# A minibinder against a DUF1476 domain-containing protein

The target is a DUF1476 domain-containing protein from Rhodospirillales.

Target sequence: MGGFDEREKAFEAKYHLDEELAFKIGVRRAKLLGLWVAEQLGLSGEAGVVYARKAVEADLGDSAHVGLLAKLRTDLLAGGKDAAVGRLADEFHRLEAEARGQIVAEVTAGKQAIPPE

Starting binder sequence: SREELSEKIEPLRLQLAYLIHILRNGSNSPEFRAVIEKAKKLLKEFSKALDELIENDSSPAAYEELIRQIEEVIEVVREAVREARSQ

A model of the two together, with the target as the first chain:
Amino acid sequence: MGGFDEREKAFEAKYHLDEELAFKIGVRRAKLLGLWVAEQLGLSGEAGVVYARKAVEADLGDSAHVGLLAKLRTDLLAGGKDAAVGRLADEFHRLEAEARGQIVAEVTAGKQAIPPE
Amino acid sequence: SREELSEKIEPLRLQLAYLIHILRNGSNSPEFRAVIEKAKKLLKEFSKALDELIENDSSPAAYEELIRQIEEVIEVVREAVREARSQ
Repeated sequence: MGGFDEREKAFEAKYHLDEELAFKIGVRRAKLLGLWVAEQLGLSGEAGVVYARKAVEADLGDSAHVGLLAKLRTDLLAGGKDAAVGRLADEFHRLEAEARGQIVAEVTAGKQAIPPE
Repeated sequence: SREELSEKIEPLRLQLAYLIHILRNGSNSPEFRAVIEKAKKLLKEFSKALDELIENDSSPAAYEELIRQIEEVIEVVREAVREARSQ
């Protein structure tokens, strides 16, 4: 009983960990993309940080990232940044690798805890 | 201070979003779907509430009330996650 149960619990813990990393990576990508858009819009300092928070919020609960991309496109168009709109999809894909690198480095260095659940 | 209280809100909102994500991926039961949809709606309302607190230069007490509301929803969703995992 115990050996089989322990293996099952270890598998569930590993699955939870992988899912949490994937979630953190997605949130980081949304933040990084929001910061990139803020830069295109001329938002700096605290204004850029606030903008990135709004980008993350637009992405929460949306696994297809439709809300995030729609918000960013709309804001760029409203700001007259049509060239940046054309680059948005490329930046979204490029920033996945950067976000993953940042999250993995932070977890490895002990700067982010992985919840026991 | 208001700045310290404001800094606590984003981590709480992200924790709530993570719990919603886990619950959605862990169960298709109608009971948990209702919890998911209500929690998603509240997440958006909490974001708007935070914006209003910042724009209005609101008191620390208003920030503390928003924190309490977020923590309450977190506990509801956390319990739902535990129930879903025990099935």

All structures and effects on binding described here are inferred by computation, not observed in experiments.

## Helices 1 and 2 near target Glu19 and Leu60

In round 1, R24K is computed to be neutral. The starting binder has no reliably predicted binding mode, and exchanging one positive side chain for another in helix 1 does not supply one.

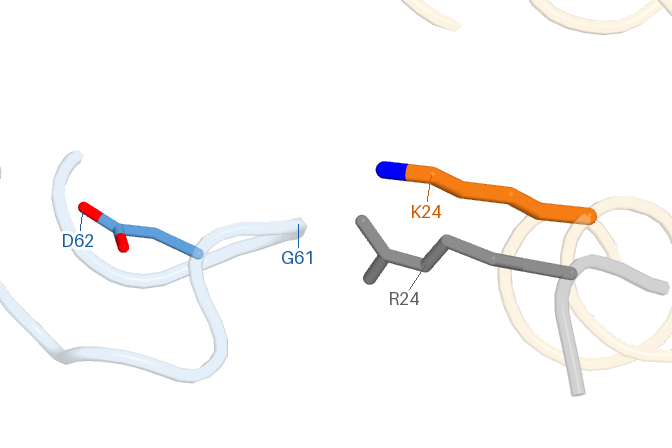
R24K beside target Gly61 and Asp62, with the old side chain gray, the new one orange and target residues blue. These views use one predicted model apiece and draw its polar contacts as dashes; a bond that most other predictions lack is treated as absent in the text.

Round 2, E10V + R85Q, is expected to hurt. Charges are removed from binder helices 1 and 3, but placement remains uncertain, so no contact explains the decline.

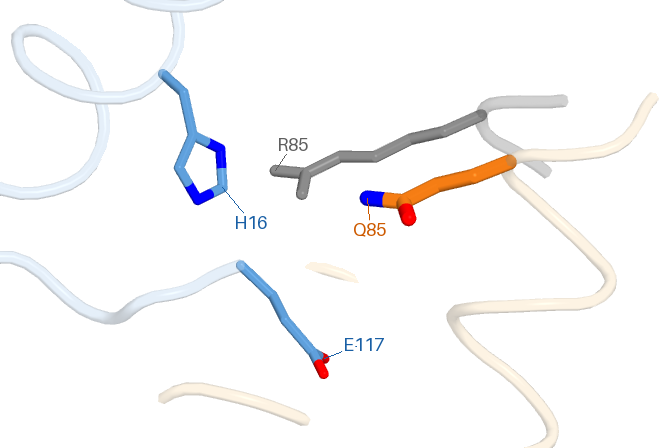
R85Q with target His16 and Glu117.

N25K + K40F, in round 3, is expected to give a much stronger binder and becomes the parent sequence. A well-defined complex now appears. Binder Lys25 in helix 1 forms a salt bridge with target Glu19, while Phe40 in helix 2 rests against target Leu60. A complementary charge and a hydrophobic ring plausibly anchor the helices together, although neither replacement is tested alone.

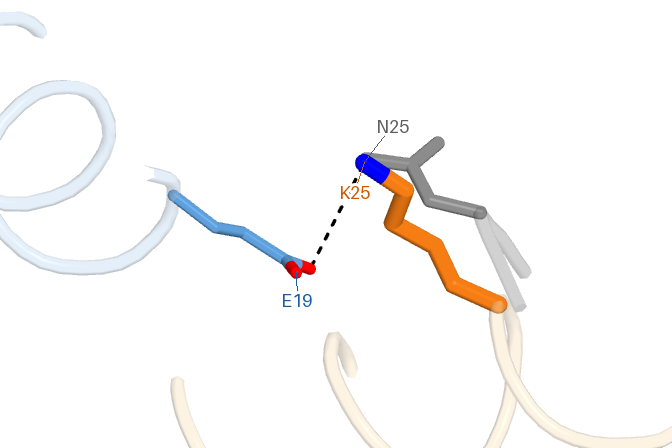
N25K with target Glu19.

In round 4, Y18Q + R85T is computed to be strongly unfavorable. Binder Tyr18 lies against target Glu20 and Phe23 in the parent sequence, and binder Arg85 against target Glu117. With both replaced, the binding mode becomes uncertain. Glutamine probably substitutes poorly for a broad ring, but the loss of arginine may also contribute.

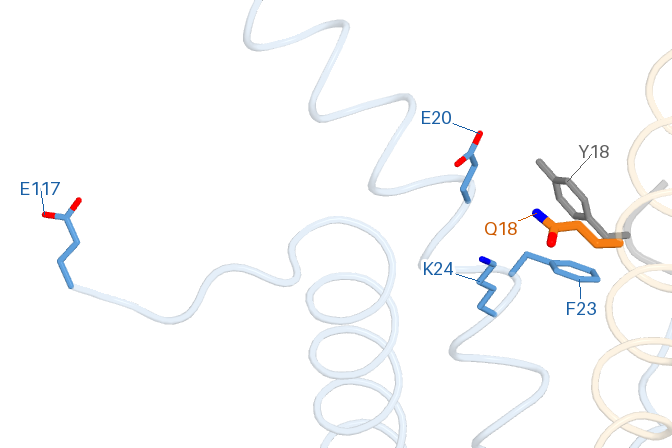
Y18Q with target Glu20, Phe23, Lys24 and Glu117.

## The helix face along target Phe23 and Arg53

Round 5 makes D51T, which is expected to change little and is not retained. Asp51 in binder helix 2 forms salt bridges with target Arg53 and Lys54, whereas threonine hydrogen-bonds to Arg53. A small, neutral polar group seems sufficient here.

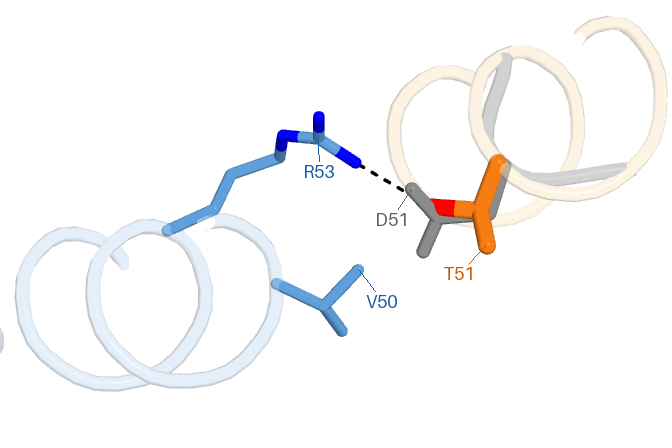
D51T with target Val50 and Arg53, the old binder superposed on the new pose.

E10L + Y18W + H21Q + R85G, in round 6, is expected to hurt severely. The complex is no longer well defined. Besides the Tyr18 and Arg85 contacts, the binder gives up Glu10 against target Arg53, and His21, which hydrogen-bonds to target Glu19 and touches Phe23. Keeping an aromatic residue at position 18 is not enough in this combination.

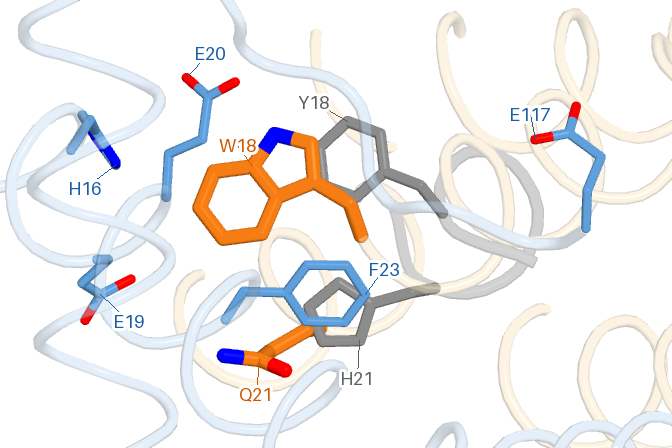
Y18W + H21Q with target His16, Glu19, Glu20, Phe23 and Glu117.

The round 7 variant, E10Q + R24Q, is expected to be a weaker binder. Binder Gln10 keeps the contact with target Arg53 and adds Glu117, binder Arg13 comes against Arg53, and binder position 24 still only grazes target Gly61. These contacts do not clearly explain the result, though removing a negative charge near Arg53 may be costly.

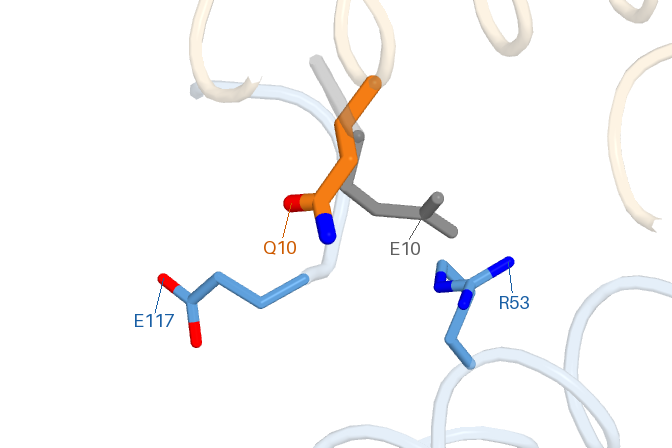
E10Q with target Arg53 and Glu117.

Round 8, E10Q + Y18L + D51E + R85E, is computed to be highly unfavorable, and the binder cannot be placed reliably. Leucine removes the ring beside target Phe23, Glu51 lengthens the partner of target Arg53, and Glu85 would bring a like charge toward target Glu117. Any of these, or the neutral Gln10, could contribute.

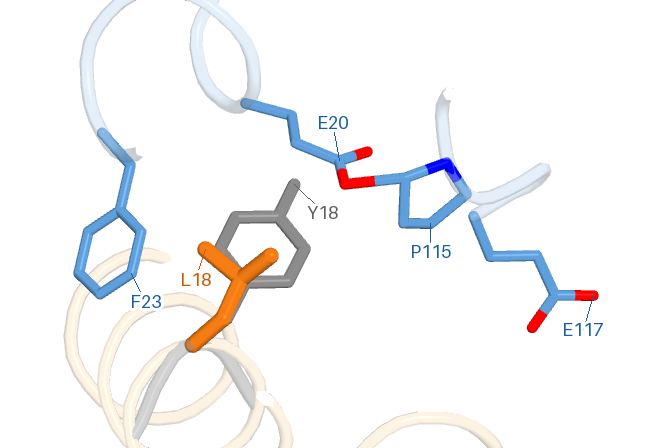
Y18L with target Glu20, Phe23, Pro115 and Glu117, the variant superposed on the earlier design's pose.

In round 9, I36A + L43Y + D51N + D57N is expected to help and is carried forward. Binder Leu43 only skims target Glu57 and Leu60, but the larger tyrosine settles against Leu60. Binder Asn51 trades its salt bridges for a hydrogen bond to target Arg53 and contact with Val50. Binder positions 36 and 57 have no persistent target partner.

Helix 1 also adjusts: binder Leu14 and Gln15 gain target Lys24, and Ala17 gains target Phe23, while the Glu10 contact with target Arg53 and an Arg13 salt bridge to target Glu57 disappear. Better coverage of hydrophobic surface is a plausible reason for the net gain.

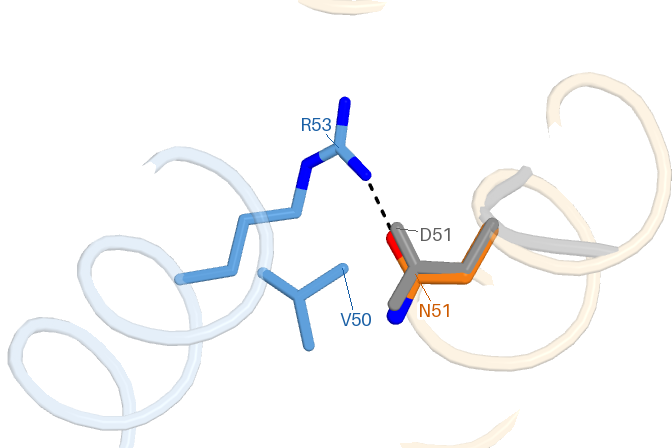
D51N with target Val50 and Arg53, the old binder superposed on the new pose.

A17N + K44R + S47N + N51Y, in round 10, is expected to give a far weaker binder, with no dependable binding mode. Each replacement enlarges a contacting binder residue: Ala17 against target Phe23 and Leu60, Lys44 and Ser47 at target Glu57, and Asn51 at target Val50 and Arg53. Crowding is a reasonable inference.

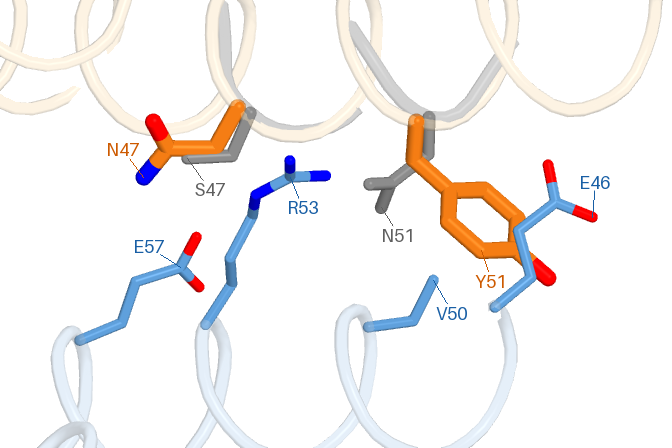
N51Y + S47N with target Glu46, Val50, Arg53 and Glu57, the variant superposed on the earlier design's pose.

## Helix 1 and the target's C-terminal loop

Round 11 introduces P11K + R13Q + Y18N + S47K, computed to be strongly unfavorable. The placement again becomes uncertain. The binder loses its Tyr18 ring and the Ser47 hydrogen bond to target Glu57, and Lys11 may repel target Lys111, which proline only brushes. Any benefit from neutralizing binder Arg13, close to the like charge of target Arg53, is hidden.

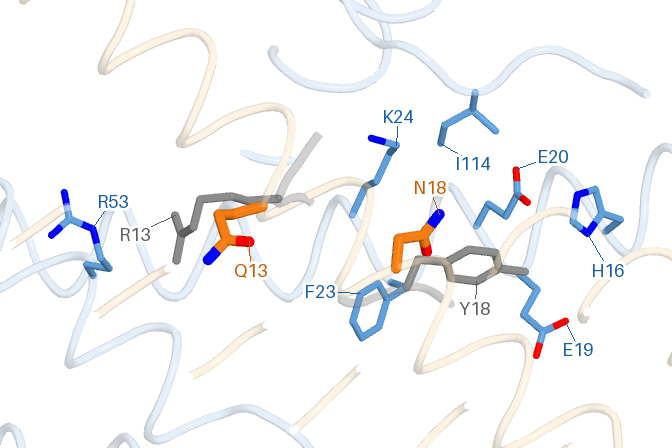
Y18N + R13Q with target His16, Glu19, Glu20, Phe23, Lys24, Arg53 and Ile114.

R13L + S58L, in round 12, is computed to be favorable and enters the parent sequence. Neither leucine contacts the target steadily. However, the positive charge beside target Arg53 is gone, and binder Glu10 gains a salt bridge with target Lys31. Relief of repulsion is a likely explanation, although the loop replacement at binder position 58 may play a part.

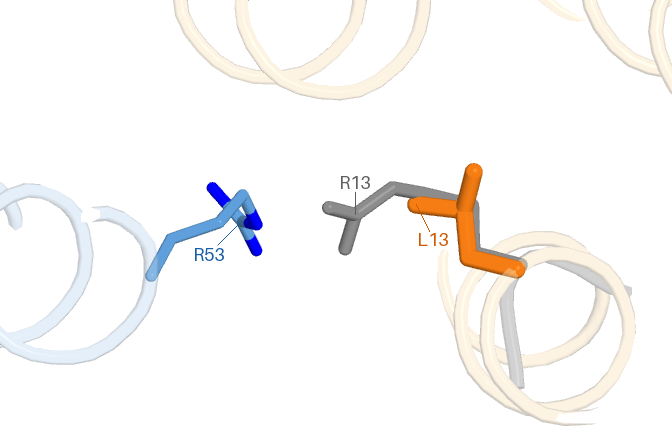
R13L with target Arg53.

In round 13, P11Y is expected to help and is adopted. Binder Pro11 already touches target Lys111 and Gln112, and tyrosine keeps these while reaching Glu106. Binder Glu7 gains a salt bridge with target Lys111, and binder Tyr18 and Ile22 meet target Glu19. The gain belongs to this single replacement, probably through the ring's larger surface and perhaps through removing proline from a helix.

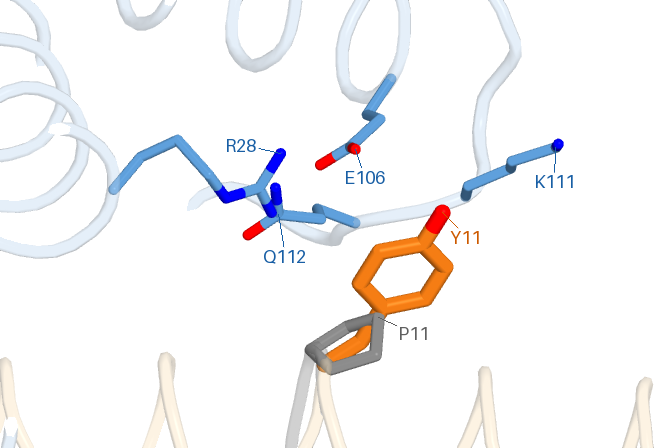
P11Y with target Arg28, Glu106, Lys111 and Gln112.

## Binder position 17 and the outer end of helix 2

Round 14, A17G + A49R, is expected to hurt greatly. Without the alanine methyl group, binder position 17 hardly reaches target Phe23 and Leu60. Binder Leu14 picks up Phe23, but Tyr11 loses target Glu106 and Lys111, and Glu7 loses its salt bridge. Binder position 49 has no lasting target contact before or after.

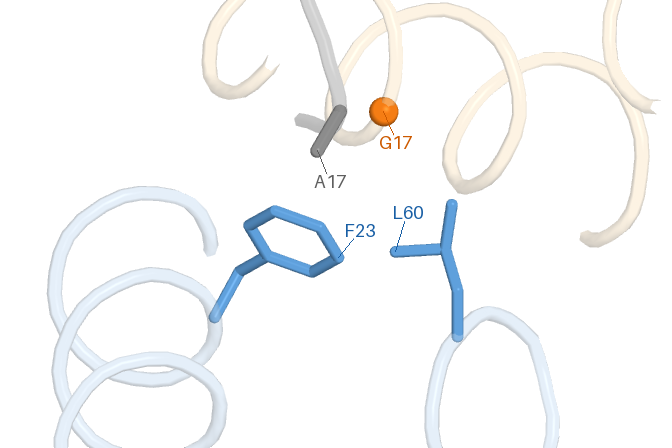
A17G with target Phe23 and Leu60.

The round 15 combination, A17G + E55A, is expected to be a weaker binder. Gly17 only brushes target Phe23, and the same Tyr11 and Glu7 contacts vanish. Binder position 55 remains marginal, and new contacts from binder Tyr11, Leu14 and Tyr43 to target Ala113, Phe23 and Glu57, respectively, do not compensate. The recurring losses suggest that alanine helps seat helix 1, by filling a small space or stiffening the helix.

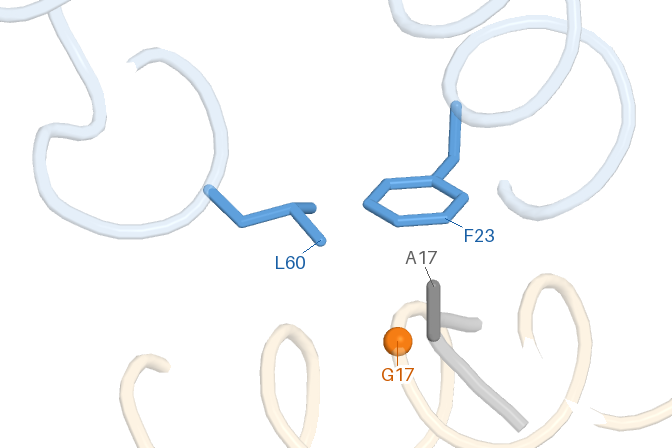
A17G alongside target Phe23 and Leu60.

## The charged rim around target Arg53

In round 16, E10D + E55K is computed to be roughly neutral, leaving the parent sequence unchanged. Binder Glu10 by now forms a salt bridge with target Arg53, which the shorter aspartate preserves. Binder Lys55 gives up only faint contacts with target Glu46 and Val50.

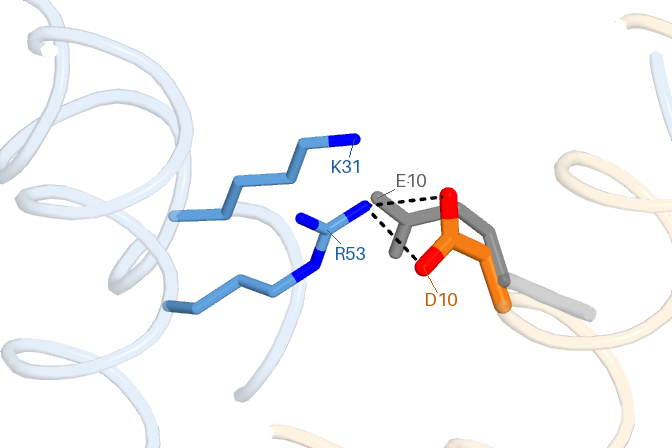
E10D with target Lys31 and Arg53.

S6E + Q15N + L53I + I54V, in round 17, is expected to help and becomes the parent sequence. Binder Ser6 has no steady partner, whereas Glu6 forms a salt bridge with target Arg53. Binder Asn15 preserves the hydrogen bond to target Lys24, Val54 still touches target Glu46, and Ile53 stays out of the interface. Binder Ile22 loses target Glu19. The added charge pair is the most evident explanation, though it is not isolated.

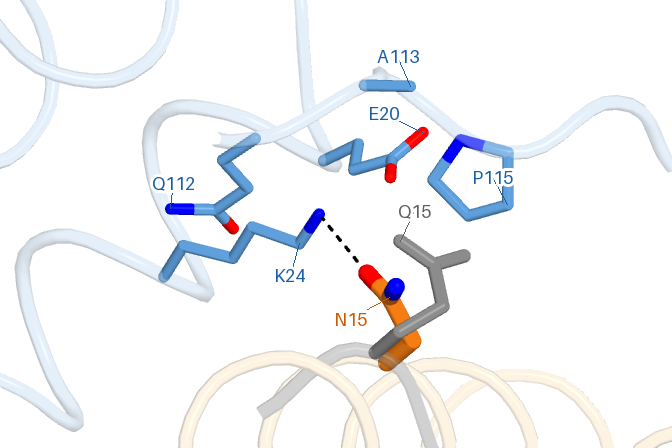
Q15N with target Glu20, Lys24, Gln112, Ala113 and Pro115.

Round 18, E10W + R78Y, is computed to be unfavorable. Binder Trp10 spreads over target Lys31, Arg53 and Val56 but sacrifices the salt bridge. In helix 3, Tyr78 adds target Pro116 to the existing Glu117 contact but lacks arginine's complementary charge. The extra surface apparently does not repay the lost electrostatic attraction.

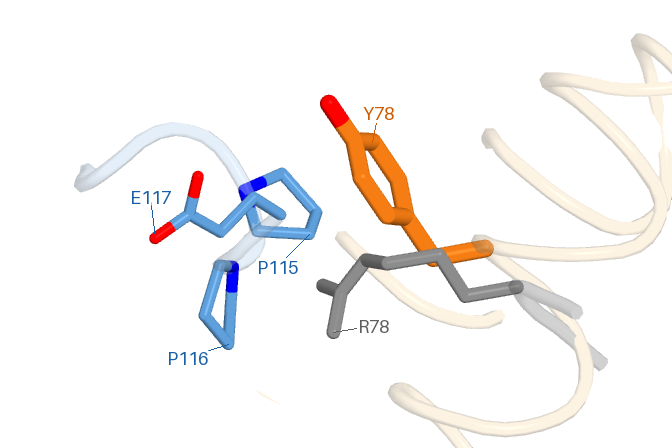
R78Y with target Pro115, Pro116 and Glu117.

In round 19, E10M + F40M + S47T + N51D is expected to give a much weaker binder. Binder Met10 makes only slight contact with target Arg53, and Met40 keeps target Leu60 but loses Gly61. Binder Arg24 loses its hydrogen bond to the Leu60 backbone, and Lys44 leaves target Glu57. Binder Thr47 retains the hydrogen bond to Glu57 and Asp51 forms a salt bridge with Arg53, so the methionines are the likelier causes.

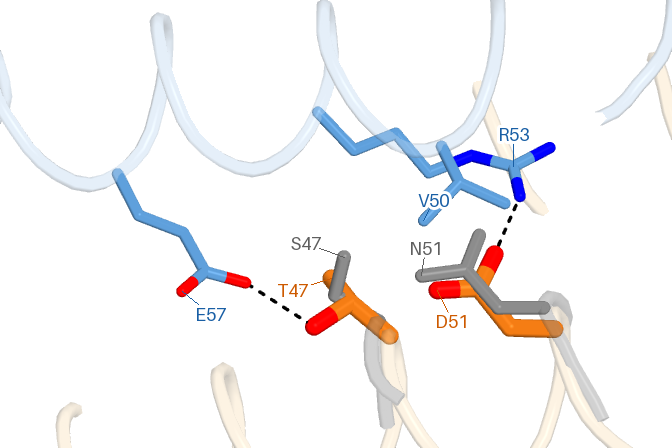
N51D + S47T with target Val50, Arg53 and Glu57.

## The interface as a whole

The best design overall comes from round 17 and accumulates the replacements of rounds 3, 9, 12, 13 and 17. It has a confidently modelled interface and is expected to be a far stronger binder than the start.

Final binder sequence: SREELEEKIEYLLLNLAYLIHILRKGSNSPEFRAVAEKAFKLYKEFSKALNEIVENNLSPAAYEELIRQIEEVIEVVREAVREARSQ

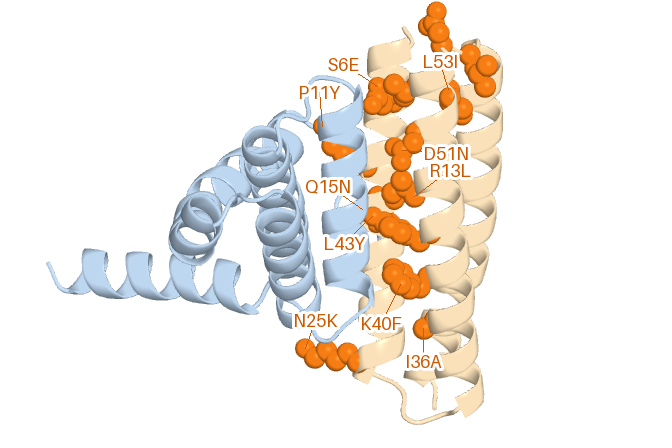
The final complex, with the target pale blue, the binder pale orange and side chains that differ from the start as orange spheres.

The predictions favor hydrophobic cover for target Phe23 and Leu60, provided by aromatic binder residues Tyr18, Phe40 and Tyr43 around a small Ala17. Binder Leu14 extends this surface to target Lys24 and Val27, and Tyr11 reaches the target's C-terminal loop.

Around this center, the models favor matched charges and compact polar groups. Target Glu19 pairs with binder Lys25 and His21. Target Arg53 takes acidic residues at binder positions 6 and 10 and a small hydrogen-bonding residue at 51. Binder Asn15, Arg24 and Ser47 hydrogen-bond to target Lys24, the Leu60 backbone and Glu57, respectively, while binder Arg78 and Arg82 flank target Glu117.

The predictions argue against replacing binder Tyr18, shrinking or enlarging Ala17, removing the acid at position 10, crowding positions 47 and 51 with bulky side chains, or placing a positive charge beside target Arg53. Because these warnings come from combined replacements, they are less certain than the computed benefit of Tyr11.